Designing a minibinder for a staphylococcal protein

A methionine sits in a loop of the target, a staphylococcal protein, amid helices bearing leucines and scattered charges. A 64-residue helical minibinder is modelled against this site. All structures and binding outcomes here are computer predictions, not measurements.

Target sequence: MKQLKRYIERVLRTMYSHQLSACLVALKGKMHDIDATIRYLQHKKTQLQLLIDRQTIALENKYIDLLDEQHVQCPEKINGREITKMKRDLNEIEYEYAHLERLLNQLNNERNYTQQECDLLLTLRLAY

Starting binder: MPHFSPAEREAERRLRRLLRAAETANRKERLKILEQVANIAERHPRVLYAHPGRVLRLLARALQ

Here is the predicted structure of the unmutated complex.
């Protein structure tokens, strides 16, 4: 402990006091930018959820329509092709939603790490 | 990269290695790393200014 504080003091003696403040400002700016990005992506995620809900209902209604058509000798190939396309389109939207969830998780982790770095620098400022 | 002398360039390379090693260092290793960083700070203070955030974080982590 005593030797540790001596090494820290030797390094701090050579650094300008504004360097710590500048680092704190930069970390806070980074967190501000991350927070803005998170808000934007959360909004996009909500929009995708509404689209997923809408497309899911549309697919269910189409399936009901196909069941009604079973008694009209409709070729399943024609009905199957439209259902296949609707399923593919929904899967693409769901894939994009999952991608946004992964990005949000990464940004939250980066935000937490950045906050921890800010807290560490503040403890250094208080101690010296 | 700032215009460093050959001695300063060597010290800066050593500092980068020390900062990289500190990312995975235990408390004993961190103390040895900190001693070497303190030596660089006193002999080549301009070199510290190349990585001020990383140096300050090293100091803060060592204090914990």
């Amino acid at each position: 402990m005593k030797q540790l504080k001596r090494y820290i003091e030797r390094v701090l003696r050579t650094m300008y006091s504004h360097q710590l403040s500048a680092c704190l400002v930069a970390l806070k700016g980074k967190m501000h930018d991350i927070d803005a990005t998170i808000r934007y992506l959360q909004h996009k995620k909500t929009q995708l959820q509404l689209l997923i809900d809408r497309q899911t209902i549309a697919l269910e209604n189409k399936y009901i329509d196909l069941l009604d058509e079973q008694h009209v000798q409709c070729p399943e190939k024609i009905n199957g092709r439209e259902i296949t396309k609707m399923k593919r389109d929904l899967n693409e939207i769901e894939y994009e939603y999952a991608h946004l969830e992964r990005l949000l998780n990464q940004l939250n982790n980066e935000r937490n790490y950045t906050q921890q770095e800010c807290d560490l620098l503040l403890t250094l400022r208080l101690a010296y | 990269m700032p215009h460093f002398s050959p001695a300063e360039r060597e010290a800066e390379r050593r500092l980068r290695r020390l900062l990289r090693a500190a990312e995975t260092a235990n408390r004993k290793e961190r103390l040895k790393i900190l001693e070497q960083v303190a030596n660089i700070a006193e002999r080549h203070p301009r070199v510290l200014y190349a990585h001020p955030g990383r140096v300050l974080r090293l100091l803060a982590r060592a204090l914990q």

Each variant makes substitutions in the reference, the best binder so far.

Problem: Does the R57G/A60R variant hold the target more tightly?

Solution: Seemingly not; its predicted grip loosens greatly. Binder R57 formed a salt bridge with target E117, while A60 nestled against target L120, L121 and L124. The variant cannot be placed reliably, but arginine plausibly crowds those leucines, and glycine may destabilize the helix.

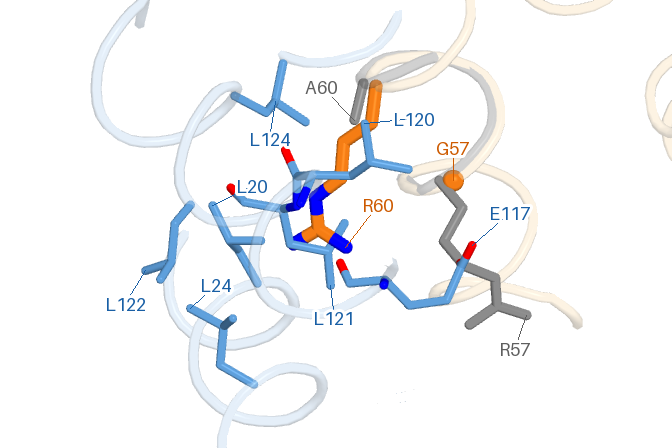
R57G/A60R is overlaid on the reference pose near target E117, L120 and L124, with old side chains gray, new ones orange and target residues blue. Only one of the repeated predictions is pictured each time, with dashes for its possible hydrogen bonds; a bond that most other predictions lack is treated as absent in the text.

Problem: Is A41G/R61A worth making?

Solution: Probably not; binding is predicted to fall sharply. Binder A41 touched target T14, and R61 reached target E117 and L120. Glycine may loosen its helix, but no dependable structure emerges, and neither substitution can be singled out.

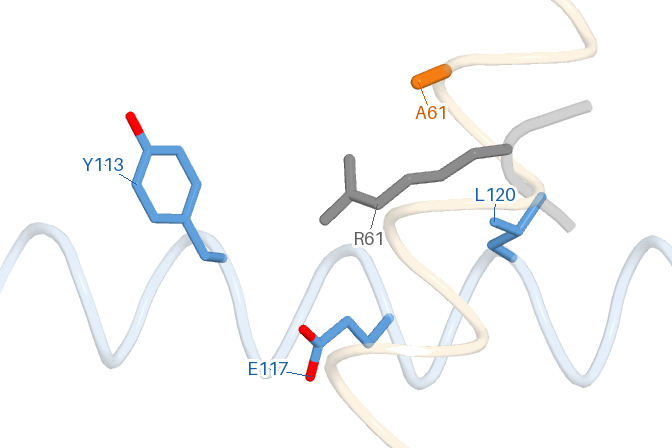
R61A is shown beside target Y113, E117 and L120.

Problem: Does E42D/Y49R make a weaker binder?

Solution: No, a stronger one is predicted, and it becomes the reference. The shorter binder D42 keeps the salt bridge to target R10. Binder R49 retains tyrosine's hydrogen bond to the target T14 backbone and adds others to target Y16 and Q19. That richer network may explain the gain, though both substitutions arrive together.

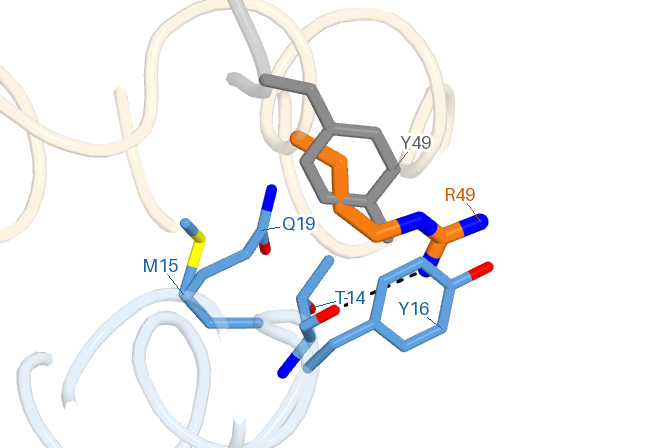
Y49R is shown with target T14, M15, Y16 and Q19.

Problem: Consider D42S/L63V/Q64K. Does it raise, lower or preserve binding?

Solution: It lowers predicted binding greatly, leaving the pose uncertain. Serine lacks the charge that paired with target R10, and valine may fall short of target I8, L124 and Y128, which leucine reached. Lysine adds charge where glutamine touched target L120.

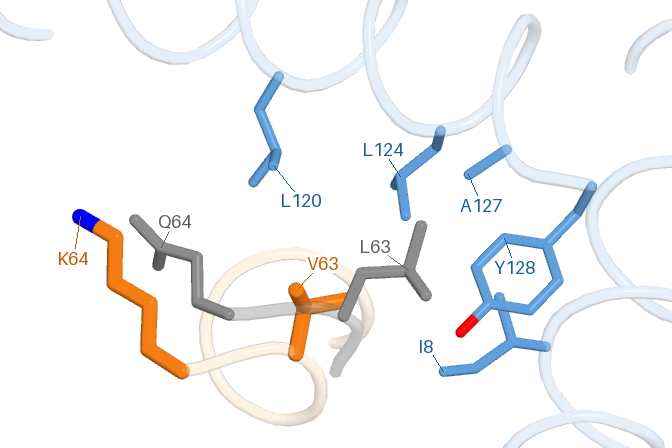
L63V/Q64K appears near target I8, L120, L124 and Y128.

Problem: How does L34A/E35N/L63M compare with the reference in affinity?

Solution: It is predicted to fall far short. Binder A34 and N35 still touch target Y7, but M63 trades target Y128 for L120. Binder V37, L56 and L59 each lose a hydrophobic contact, suggesting a poorer fit across the interface.

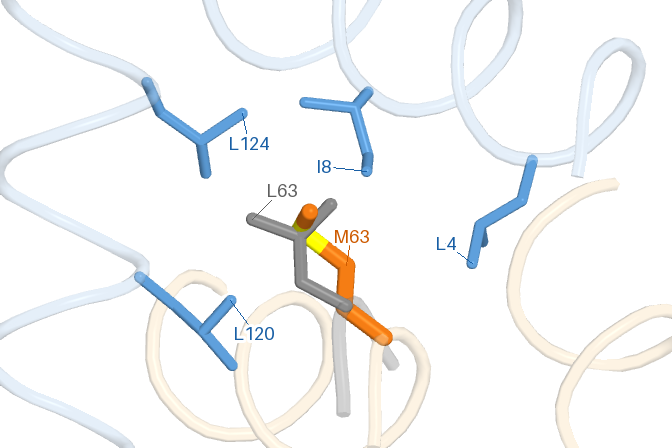
L63M appears near target I8, L120 and L124, with the old binder overlaid on the new pose.

Problem: If L31Y/A60Q were adopted, would it be worth keeping?

Solution: No, predicted binding declines steeply, with no trustworthy pose. Binder L31 lay against target L4 and Y7, and A60 against target leucines. Both replacements are larger and more polar, probably ill suited to such close hydrophobic packing.

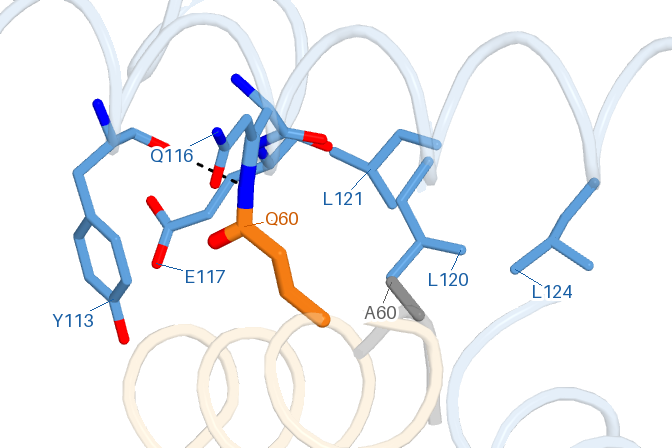
A60Q is drawn with target L120, L121 and L124.

Problem: Does L56F/R61Y hold the target more tightly?

Solution: Seemingly yes; predicted binding improves, making this the reference. Binder L56 reached target M15 and L20, whereas F56 also reaches L12, Q19, C23 and L124, apparently filling a largely hydrophobic pocket. Binder Y61 rests on target L120, giving up arginine's bonds to target Y113 and E117. The phenylalanine is the likelier contributor, but is not tested alone.

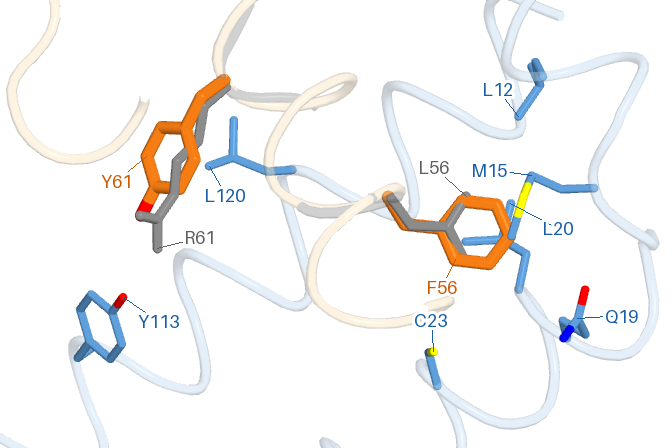
L56F/R61Y is shown among target L12, M15, L20, C23, Y113 and L120.

Problem: What about G53Y/L59Q: is it worthwhile?

Solution: Probably not; a large loss of binding is predicted, and the pose is unresolved. Binder L59 sat among target I8, V11, L12 and L124, where burying a polar amide should be costly. Binder G53 only grazed target C23, and tyrosine may not fit there.

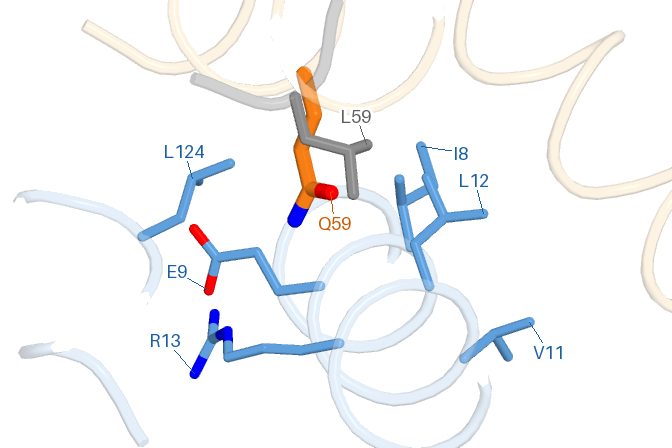
L59Q is drawn with target I8, V11, L12 and L124.

Problem: Does E35Q/P52A/R57K weaken the binder?

Solution: No, predicted binding is about unchanged, and the reference stays. Binder Q35 still lies against target Y7 and hydrogen-bonds to it, while K57 preserves the salt bridge to target E117. Binder A52 keeps target Q19 but loses C23. The main chemistry seems conserved.

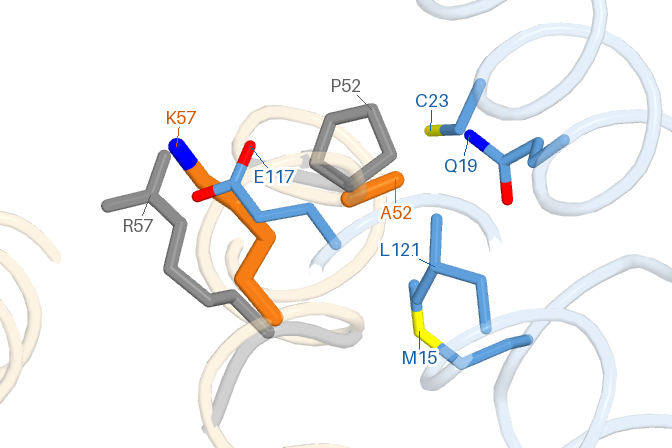
P52A/R57K appears beside target Q19, C23 and E117.

Problem: Consider R57I/L59W. Does binding rise, fall or hold?

Solution: It is predicted to fall heavily, with no convincing pose. Isoleucine cannot pair with target E117, but the likelier trouble is tryptophan's bulk in the space that binder L59 occupied between target I8 and L124.

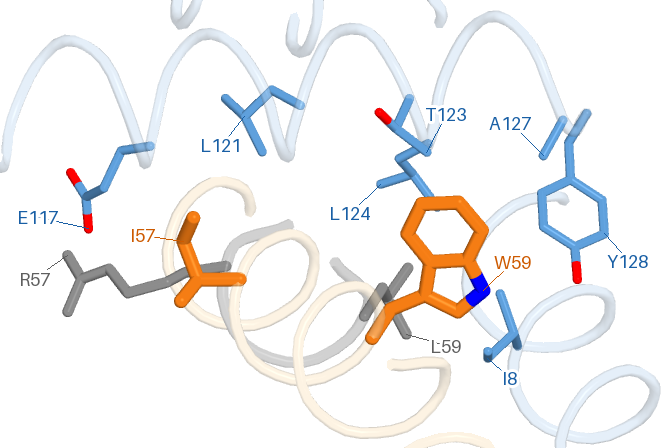
R57I/L59W is overlaid on the reference pose near target I8, E117 and L124.

Problem: How does the affinity of F56Y/R57L compare with the reference?

Solution: It is predicted to match closely, and is not adopted. Binder Y56 keeps the ring's contacts and hydrogen-bonds to the backbone of target Y16 and L20. Binder L57 exchanges the salt bridge for packing against target E117 and L121. Some contacts elsewhere disappear, so gains and losses may cancel.

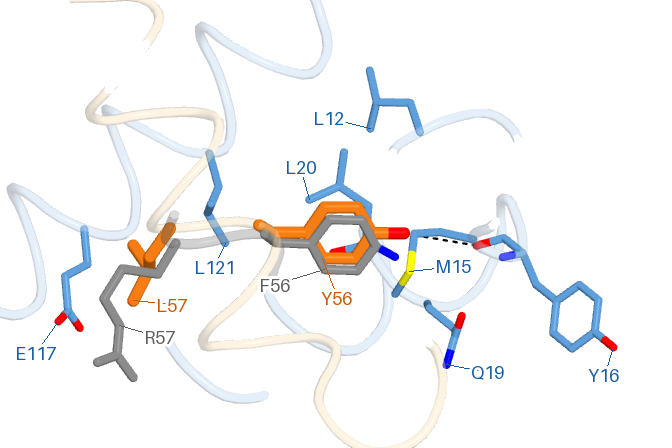
F56Y/R57L is shown with target Y16, L20, E117 and L121.

Problem: Would A38L/L48P/L63G be worth keeping?

Solution: No, computed binding declines severely, and no reliable complex emerges. Leucine may crowd target Y7 and R10, where alanine fitted. Proline may distort the helix that held binder L48 against target V11, T14 and M15. Glycine removes the side chain that met target I8, L124 and Y128.

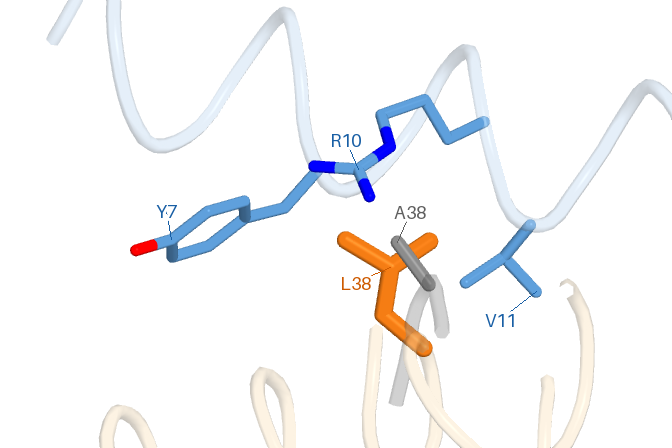
A38L is drawn beside target Y7, R10 and V11.

Problem: Does R49Y/L59V grip the target more tightly?

Solution: Seemingly not; its modelled grip is far looser and its placement uncertain. Tyrosine probably forfeits arginine's extra hydrogen bonds to target Y16 and Q19. Yet the starting binder docked with Y49, so suspicion also falls on valine underfilling the hollow by target V11 and L12.

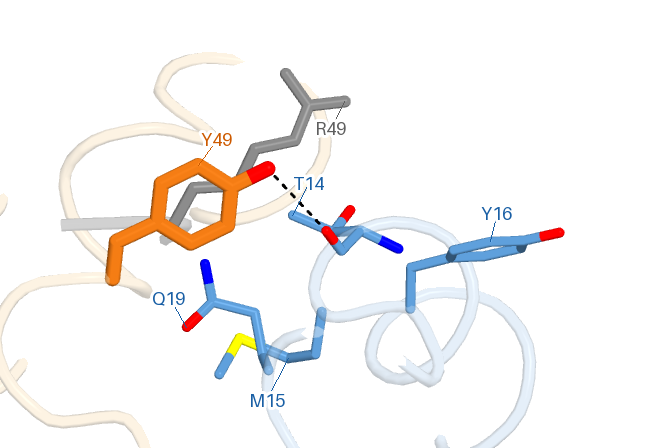
R49Y appears with target T14, M15, Y16 and Q19.

Problem: Is M1S/G53M/Y61R worth a try?

Solution: Probably, yes. A gain in binding is predicted, and this becomes the reference. Binder M53 lies against target C23 and L27, a surface glycine left mostly unused. Binder R61 regains its hydrogen bond to target Y113 and salt bridge to E117 while still touching L120. Either could contribute; binder position 1 makes no lasting contact before or after.

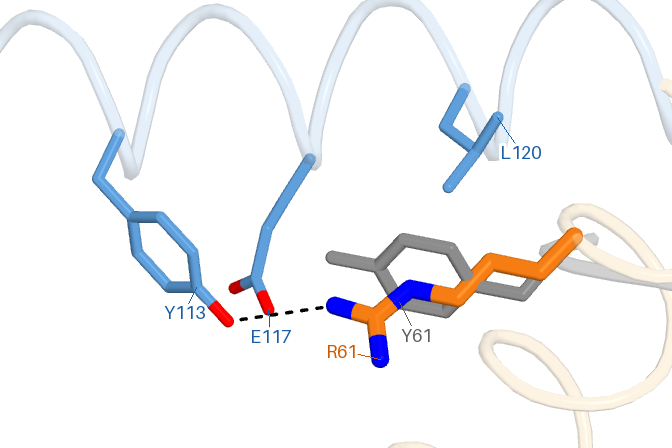
Y61R is shown beside target Y113, E117 and L120.

Problem: Does R49K/P52L make a weaker binder?

Solution: Yes, much weaker by prediction. Binder K49 merely touches target T14, losing the hydrogen bonds to T14, Y16 and Q19, so charge alone apparently cannot replace arginine's branched, multi-donor tip. Binder L52 also swaps target C23 for M15 and may share responsibility.

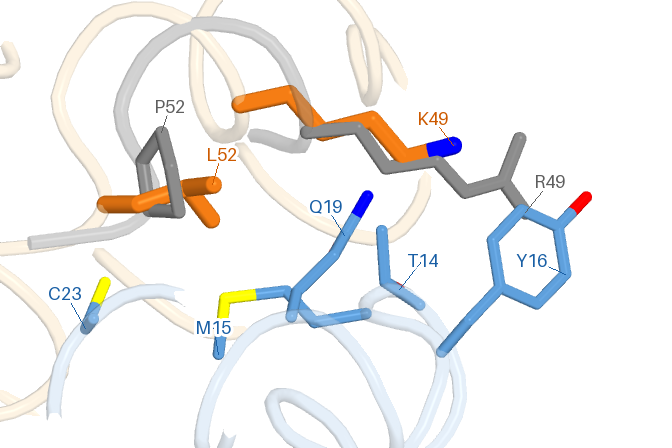
R49K/P52L is drawn with target T14, M15, Y16, Q19 and C23.

Problem: Consider P52A/L59I. Does it raise, lower or preserve binding?

Solution: It lowers predicted binding. Binder A52 again loses target C23, while I59 touches the same target residues as leucine, so these contacts explain little. Since P52A was tolerated in another combination, isoleucine's different branching is the likelier cause.

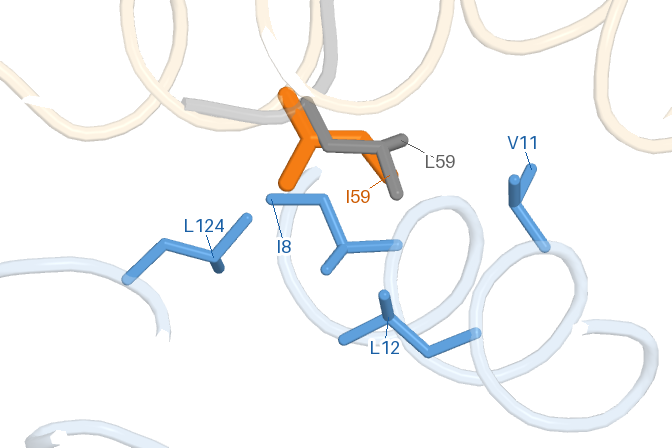
L59I appears among target I8, V11, L12 and L124.

The best design carries M1S/E42D/Y49R/G53M/L56F and is predicted to bind far better than the starting binder.

Final binder: SPHFSPAEREAERRLRRLLRAAETANRKERLKILEQVANIADRHPRVLRAHPMRVFRLLARALQ

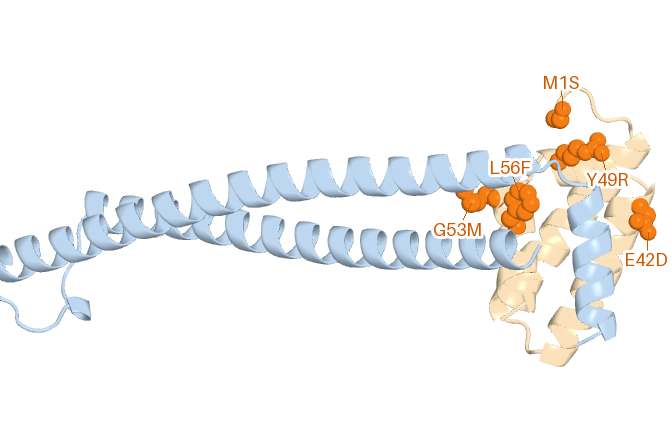
The final complex shows the target in pale blue and the binder in pale orange, with side chains that differ from the start as orange spheres.

The predictions favor a closely fitted hydrophobic core on the binder: an aromatic ring at 56 beside target M15 and L20, leucines at 59 and 63 against target I8 and L124, a small alanine at 60, and methionine at 53 reaching target L27. Binder L31 and L34 cover target L4 and Y7.

Around that core, they favor arginine at binder position 49 for the target loop, an acid at 42 for target R10, and arginine at 61 for target Y113 and E117, though tyrosine also serves there. Position 57 appears to tolerate lysine or leucine. They disfavor replacing binder L59 or L63, enlarging A38 or A60, and introducing glycine or proline into the contacting helices. Because every variant combines substitutions, each single-position preference remains an inference.